Designing an antibody Fv against a Streptomyces ArsR family transcriptional regulator

Target sequence, possibly one domain of the regulator: MALLIGTGRARIMRALEMPKTTTAVAQSLGLAKSTVSQHLVVLTSAGIVWRQRLGGRVFYQLDHSGFALLEQLGD

Starting Fv: VH: EVQLQQSGPELVKPGASVKVSCKASGYTSDTDFVYWVKQSHGKSLEWIGYIVPLVSGGSYNQKFKGKATLTVDKSSSTAFMHLNSLTSEDSAVYYCARDVQSDDYVDEYWGQGTSVTVSS VL: DIVLTQSPASLAVSLGQRATISCKASQSLELVGGSALNWYQQKPGQPPKLLIYAGSTLASAIPARFSGSGSGTDFTLNIHPVQEEDAATYYCQQDYKRPVTFGGGTKLEIK

Folding the sequences together gives this model.
Amino acid sequence: MALLIGTGRARIMRALEMPKTTTAVAQSLGLAKSTVSQHLVVLTSAGIVWRQRLGGRVFYQLDHSGFALLEQLGD
Amino acid sequence: EVQLQQSGPELVKPGASVKVSCKASGYTSDTDFVYWVKQSHGKSLEWIGYIVPLVSGGSYNQKFKGKATLTVDKSSSTAFMHLNSLTSEDSAVYYCARDVQSDDYVDEYWGQGTSVTVSS
Amino acid sequence: DIVLTQSPASLAVSLGQRATISCKASQSLELVGGSALNWYQQKPGQPPKLLIYAGSTLASAIPARFSGSGSGTDFTLNIHPVQEEDAATYYCQQDYKRPVTFGGGTKLEIK
């Protein structure tokens, strides 16, 4: 399971245990915003991350399946 | 400025299939979300699902699984919705909508709608 | 699915007066940073147009005479003063969880 997601996406999933914007995730992990954006799109399309418009901005957070997967990965 | 142009009206017989197109012009990204919405005459709106060009994949409302198939052609900036096994209940106006995101902000654009009429 | 119940189904309001539209959700729509409840305007023959997102935030280029309020399960769209171009159908919409759902709509007519 972890091998299919990749290390970068696993780090992003851990950052999203609380809702965050793309910018906040990028700052939290020291990653480029464009890299984070692409990972967030993949995770959202897979149903692992929930995307919503709040306060004029877009926020991301783990969906139920995302929490379950993160539990299996450990760390 | 982004504009979405949908294909023209469809008049079809029960049991047929239809493919509705939604072509984007202006600045767009493969990370944009493209949504599809159904509106039966005089009724509310129903989300069908979305597709994202980057992964050529997305998510469906369970009600429309098996009925609708969403695809995208990135080279032409065109999203497609295929409806199969049409019945009179599929008669509706179908909209595409696109979320164009820049950093943490998003602008929402809508196509003009495509009327699908399934006549007995 | 989350059910959104709008009331009234239709209303007629005099030019310059206040129109008030209610949306009640079958469960709370509250998230960190706001309510997952949006308002759309739709005129005949046109696609929906986003007015309000996150419960109360005006979308780009939307006049201040539109306002959204409420939280939890109870939300309100207000239009004051009502103008002739406001004749339309108004929908609430939740994006709290999948599937995304809409209210049944409220038709506003100008007397």

The site joined a helical face around Val41 to strands running from Trp50 to Gln61, which carried the basic residues Arg51, Arg53 and Arg57. Binder residues take H: or L: for the heavy or light chain, and unprefixed residues are the target's. Numbering is sequential along each chain. All structures and binding outcomes here were computed rather than measured. Each step modified the current lead, initially the starting Fv.

1. Compared with the current lead, L:p.Gly33Glu / L:p.Tyr96Phe showed about the same predicted affinity and was not kept. L:Glu33 in CDR-L1 gained a salt bridge to Arg57 and contact with Phe59, while L:Phe96 preserved a backbone hydrogen bond to Trp50. Packing lost between CDR-H3 and Gly56 and Arg57 may have offset the gains.

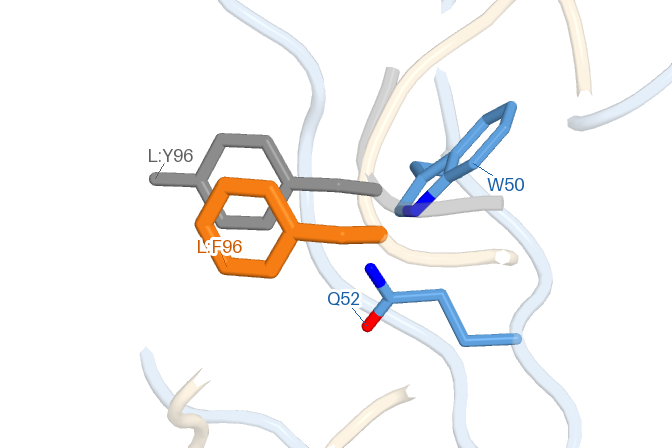
L:p.Tyr96Phe beside Trp50 and Gln52, with the old side chain gray, the new one orange and target residues blue. In every panel, a dashed line is a polar contact in that particular model; the text goes by what most predictions agree on, which may be fewer bonds.

2. For L:p.Ala54Trp / L:p.Asp95Tyr, predicted affinity went sharply down, and the lead stood. L:Ala54 had rested against Leu54, and L:Asp95 had made a backbone hydrogen bond with Trp50. The large rings may have crowded the interface, but the complex could not be modelled reliably.

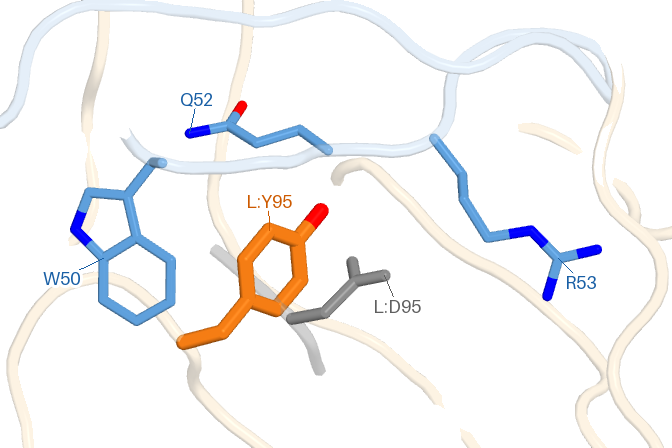
L:p.Asp95Tyr with Trp50, Gln52 and Arg53.

3. With L:p.Gly55Ala / L:p.Lys97Arg, the Fv was predicted to bind much like the current lead, which stayed. Neither L:Gly55 nor L:Ala55 engaged the target steadily, and L:Arg97 only grazed Trp50, as lysine had. L:Asp95 lost its backbone bond to Trp50 at no evident cost.

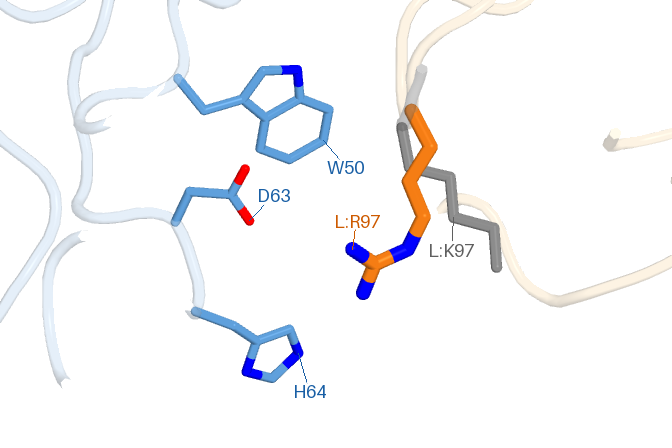
L:p.Lys97Arg with Trp50, Asp63 and His64.

4. Relative to the current lead, H:p.Gly57Lys / H:p.Gln101Glu gained predicted affinity and was carried forward. In CDR-H3, H:Glu101 turned a hydrogen bond to Arg51 into a salt bridge while retaining Val58 and Tyr60 contacts. H:Lys57 found no stable partner, so adding negative charge at unchanged side-chain length was the likelier cause.

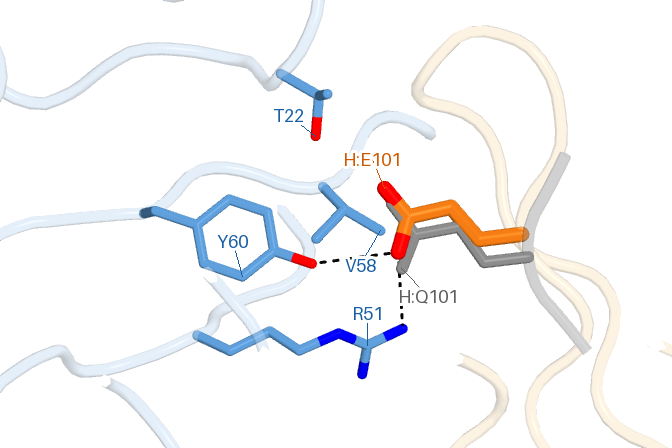
H:p.Gln101Glu with Arg51, Val58 and Tyr60.

5. For L:p.Leu31Phe / L:p.Ala36Val / L:p.Lys97Arg, predicted affinity went up, and all three entered the lead. L:Leu31 had lain against Gln52, whereas the broader phenylalanine also reached Pro19 and Gln61. L:Val36 brushed Gln52, and L:Arg97 settled onto Trp50. Fuller coverage of the strands probably helped, though no replacement was isolated.

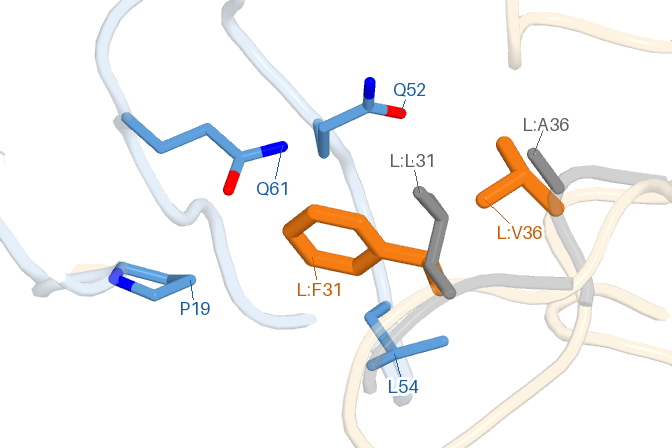
L:p.Leu31Phe / L:p.Ala36Val with Pro19, Gln52 and Gln61.

6. With H:p.Thr31Lys / L:p.Phe31Leu, the Fv was predicted to bind more loosely, and both were dropped. H:Lys31 in CDR-H1 gave up threonine's contact with Val41 for Ser37 and the Ser34 backbone. L:Leu31 surrendered the ring's packing against Pro19, Gln52 and Gln61. Either loss could explain the decline.

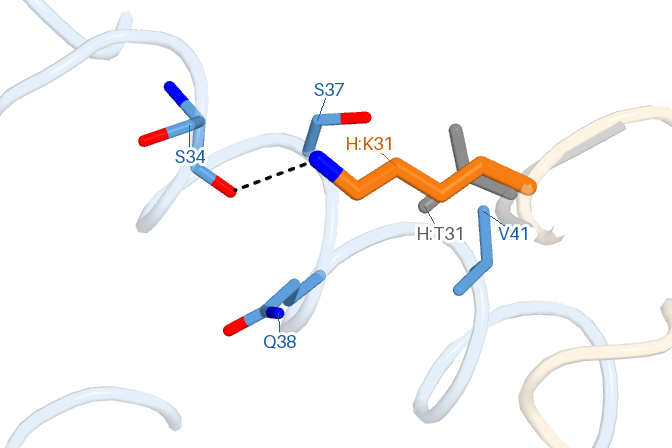
H:p.Thr31Lys with Ser34, Ser37, Gln38 and Val41.

7. Against the current lead, H:p.Val55Pro / L:p.Val32Leu / L:p.Ser35Asn lost predicted affinity and was discarded. H:Val55 in CDR-H2 had covered Val41, Val42 and Ser45, but proline kept only Ser45. L:Leu32 added Phe59, and L:Asn35 remained peripheral, which suggested that lost hydrophobic contact with the helix dominated.

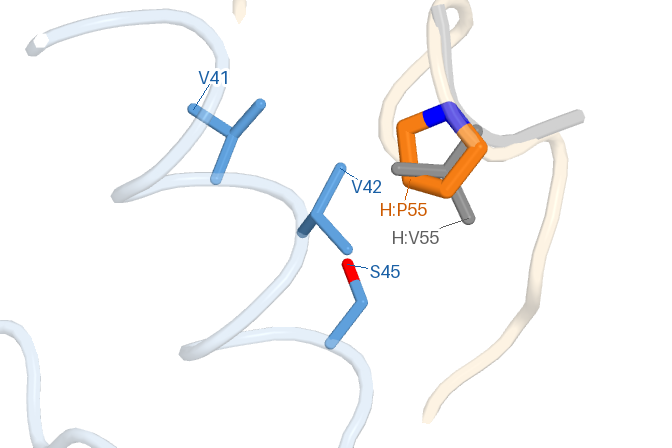
H:p.Val55Pro with Val41, Val42 and Ser45.

8. For H:p.Tyr50Val / L:p.Tyr53His, predicted affinity was essentially flat, leaving the lead unchanged. H:Val50 lost tyrosine's hydrogen bond to the Thr44 backbone, while framework residue L:His53 gained one to the Gly56 backbone. Either these balanced or neither mattered much.

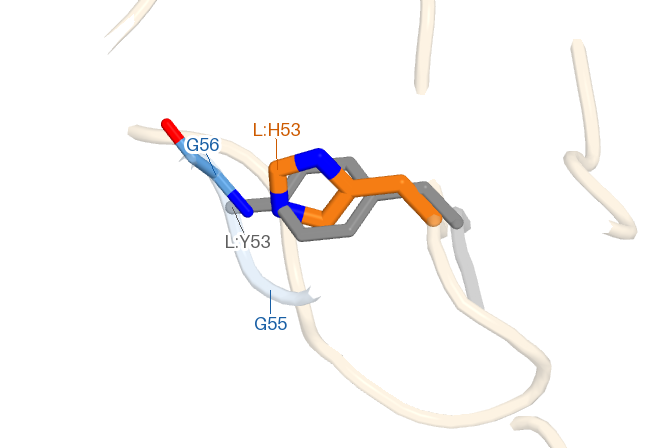
L:p.Tyr53His with Gly55 and Gly56.

9. With H:p.Thr31Leu / H:p.Ser59Ile / H:p.Asp99Trp, predicted binding was far looser, and the set was rejected. H:Asp99 had formed salt bridges with Arg51 and Arg53, whereas tryptophan merely leaned on Arg53. Removing that charge was probably the main cost, although H:Ile59 also lost a hydrogen bond to the Ser45 backbone. H:Leu31 retained its helix contacts.

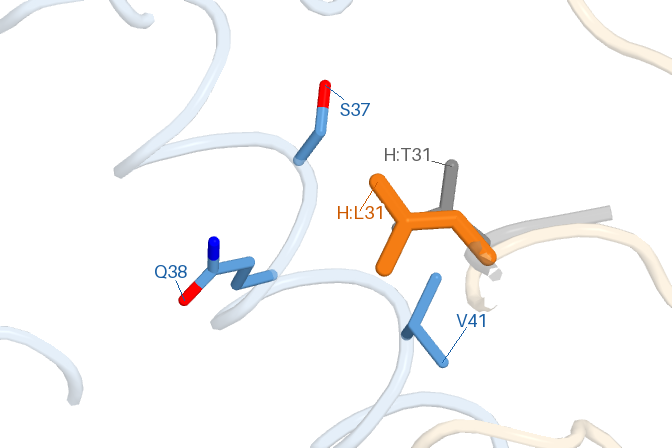
H:p.Thr31Leu with Ser37, Gln38 and Val41.

10. Compared with the current lead, H:p.Tyr105Trp / L:p.Phe31Tyr showed little change in predicted affinity and was not adopted. H:Trp105 still lay against Arg57 and added Gly56. L:Tyr31 kept Pro19 and Gln52 while hydrogen bonding to Gln61. Both positions seemed to tolerate another aromatic residue.

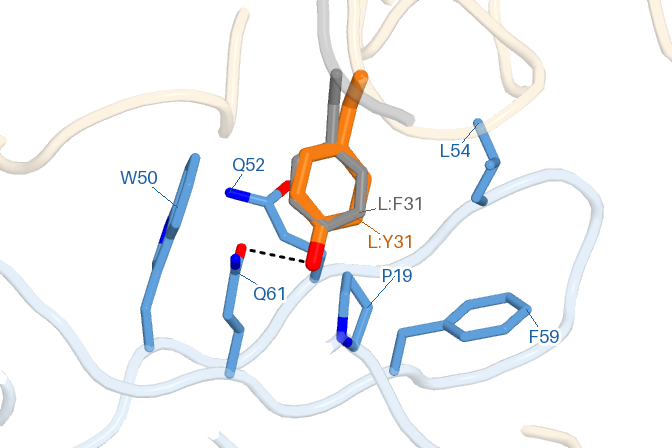
L:p.Phe31Tyr with Pro19, Gln52 and Gln61.

11. For H:p.Tyr50Asn / L:p.Ala54Tyr, predicted affinity went down, and the lead stood. H:Asn50 lost the Thr44 bond, but so had valine in step 8 without a net penalty. L:Tyr54 in CDR-L2 met Leu54, as alanine had. Its bulk was a plausible cause, though the contacts did not settle the matter.

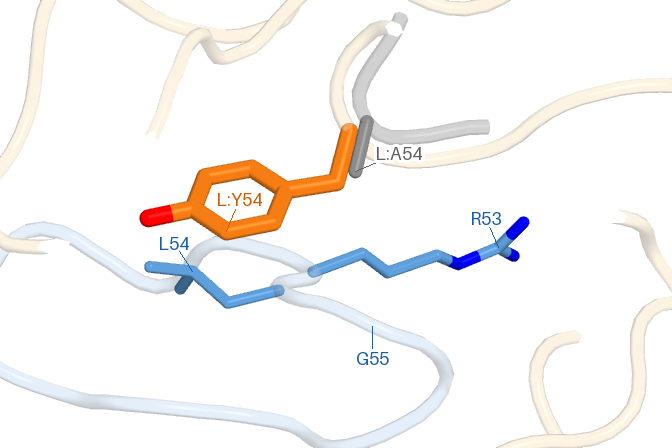
L:p.Ala54Tyr with Arg53, Leu54 and Gly55.

12. With H:p.Phe33His / H:p.Asp103Ala, the Fv was predicted to bind much more loosely, and neither was kept. H:Phe33 had spanned Val41, Thr44 and Arg51, but the smaller, more polar histidine held only Arg51. H:Ala103 abolished a salt bridge to Lys33. Both losses may have contributed.

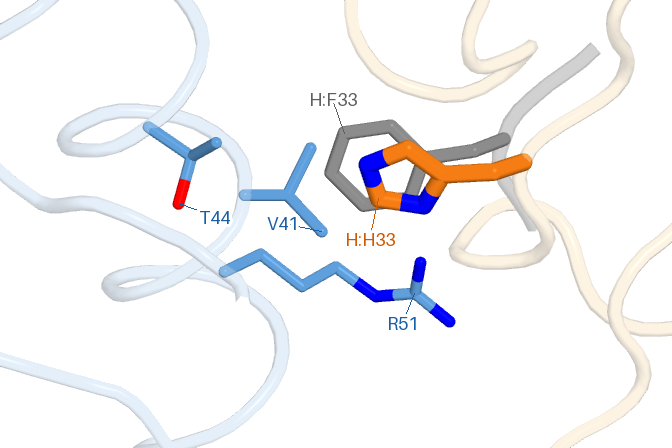
H:p.Phe33His with Val41, Thr44 and Arg51.

13. Relative to the current lead, H:p.Glu101Asp / L:p.Gly34His lost predicted affinity and was set aside. The shorter H:Asp101 still paired with Arg51 but no longer reached Val58 or Tyr60. L:His34, like glycine, only skimmed Leu54. This suggested that H:Glu101 contributed length as well as charge.

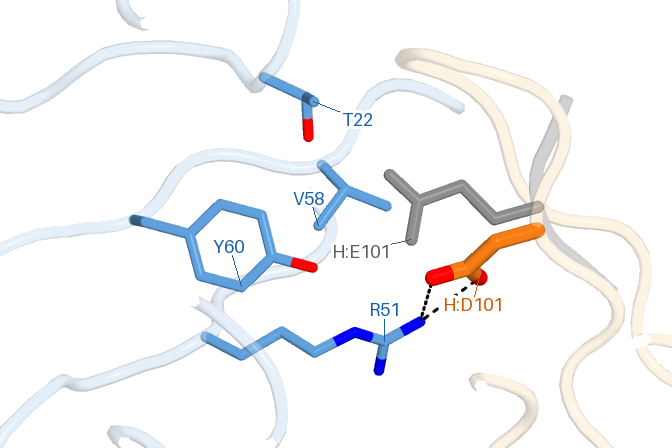
H:p.Glu101Asp with Arg51, Val58 and Tyr60.

14. For L:p.Val32Leu / L:p.Arg98Gly, predicted affinity went up, and the pair joined the lead. The longer L:Leu32 covered Phe59 as well as Pro19, while L:Gly98 removed a positive charge near Arg51. Nearby, L:Phe31 gained Trp50 and L:Val36 closed onto Gln52. Better packing and reduced repulsion were both plausible, although the same leucine had not rescued step 7.

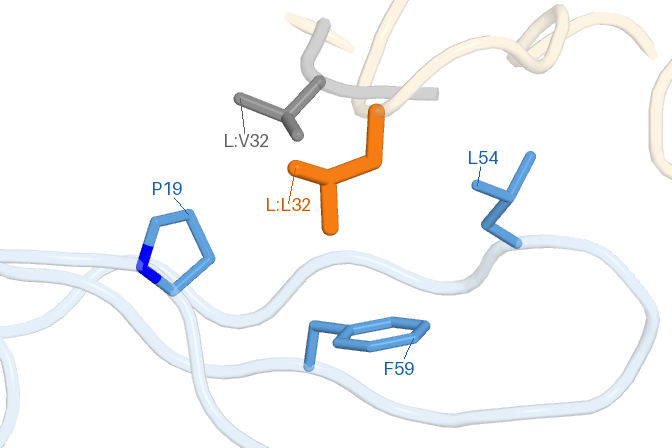
L:p.Val32Leu with Pro19, Leu54 and Phe59.

15. With L:p.Val36Arg / L:p.Tyr96Phe, predicted binding was far looser, and both were rejected. L:Arg36 added hydrogen bonds to Gln52 and the Arg51 backbone, but backbone bonds from L:Phe96 to Trp50 and H:Val106 to Gly56 disappeared. Since L:Phe96 had been tolerated in step 1, a bulky cation beside the basic strands was the stronger suspect.

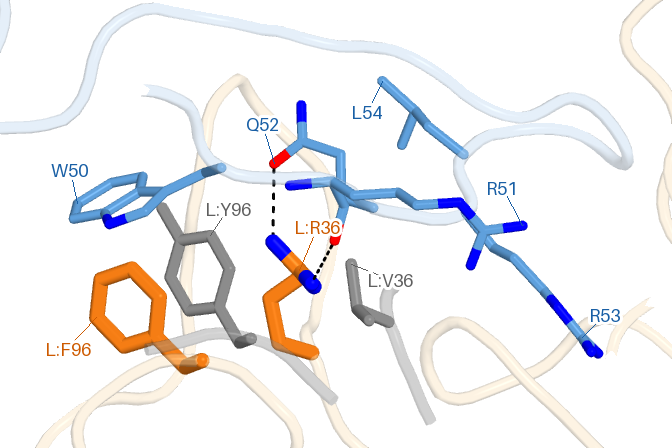
L:p.Val36Arg / L:p.Tyr96Phe with Trp50, Arg51 and Gln52.

16. Against the current lead, H:p.Lys57Gly / L:p.Val36Ala / L:p.Asp95Glu showed a large loss of predicted affinity and was discarded. L:Glu95 preserved aspartate's salt bridge to Arg53, but L:Ala36 scarcely reached Gln52, and H:Gly57 only brushed Ser45. The heavy chain lost packing at Gln38, Val41 and Ser45, perhaps because the longer acid shifted the Fv.

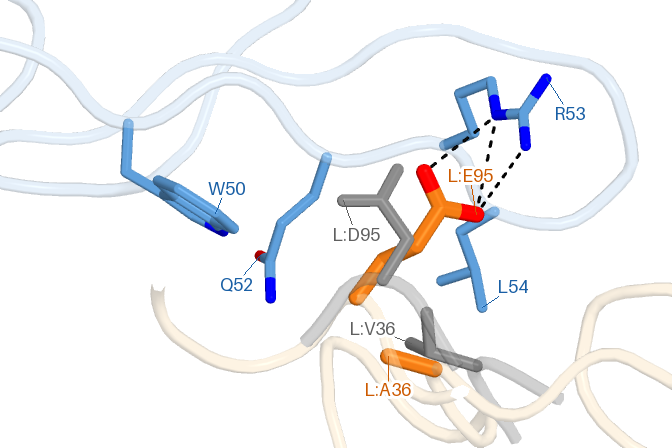
L:p.Asp95Glu / L:p.Val36Ala with Trp50, Gln52 and Arg53.

17. For H:p.Phe33Tyr / H:p.Tyr50Asn / L:p.Ala54Asn, predicted affinity went steeply down, and the lead stood. H:Tyr33 lost Val41 and Thr44, and hydrogen bonds to the Thr44 and Ser45 backbones vanished. L:Asn54 pressed closer to Leu54 and Gly55, apparently without compensating for the losses along the helix.

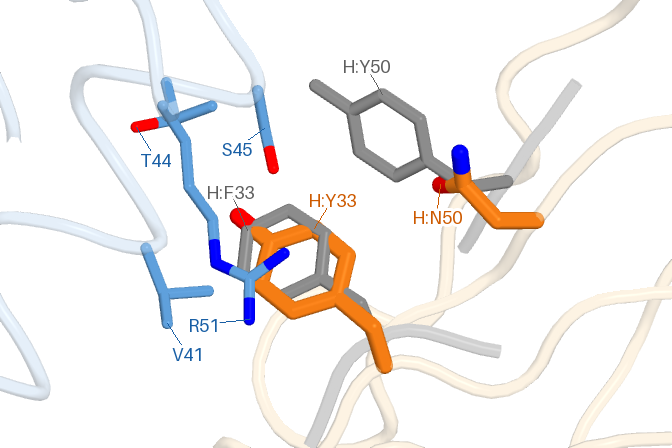
H:p.Phe33Tyr / H:p.Tyr50Asn with Val41, Thr44, Ser45 and Arg51.

18. With H:p.Phe33Tyr / L:p.Asp95Gln, the Fv was predicted to bind more loosely, and neither was kept. Here H:Tyr33 retained phenylalanine's contacts. The neutral L:Gln95 lost the Arg53 salt bridge and the backbone bond with Gln52, making it the likelier cause.

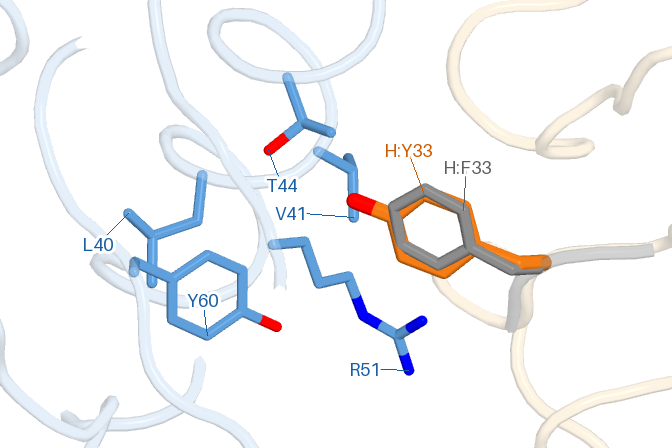
H:p.Phe33Tyr with Val41, Thr44 and Arg51.

The best design combined the replacements from steps 4, 5 and 14 and was predicted to bind far better than the starting Fv.

Final Fv: VH: EVQLQQSGPELVKPGASVKVSCKASGYTSDTDFVYWVKQSHGKSLEWIGYIVPLVSKGSYNQKFKGKATLTVDKSSSTAFMHLNSLTSEDSAVYYCARDVESDDYVDEYWGQGTSVTVSS VL: DIVLTQSPASLAVSLGQRATISCKASQSLEFLGGSVLNWYQQKPGQPPKLLIYAGSTLASAIPARFSGSGSGTDFTLNIHPVQEEDAATYYCQQDYRGPVTFGGGTKLEIK

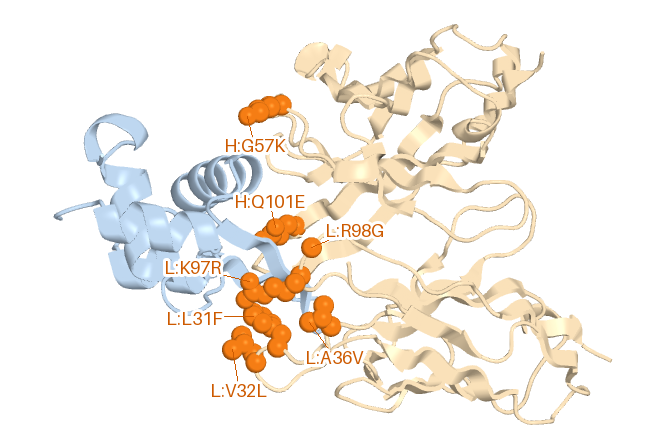
The final complex, with the target pale blue, the binder pale orange and side chains that differ from the start as orange spheres.

Overall, the predictions favored acids of suitable length facing the target's basic residues: H:Asp99 at Arg51 and Arg53, H:Glu101 at Arg51, H:Asp103 at Lys33 and L:Asp95 at Arg53. H:Asp104, bonded along Thr21 to Thr23, and H:Glu108, paired with Arg53, also carried the interface but were never varied. On the helix, the models preferred H:Phe33 and the small, branched H:Thr31 and H:Val55 around Val41. Over Pro19, Gln52 and Phe59, they preferred an aromatic ring such as L:Phe31 beside the aliphatic L:Leu32 and L:Val36.

The predictions disfavored removing the tested acids, shortening H:Glu101, lengthening L:Asp95, enlarging L:Ala54 and exchanging L:Val36 for arginine. Because every step combined replacements, these preferences for individual positions remained inferences.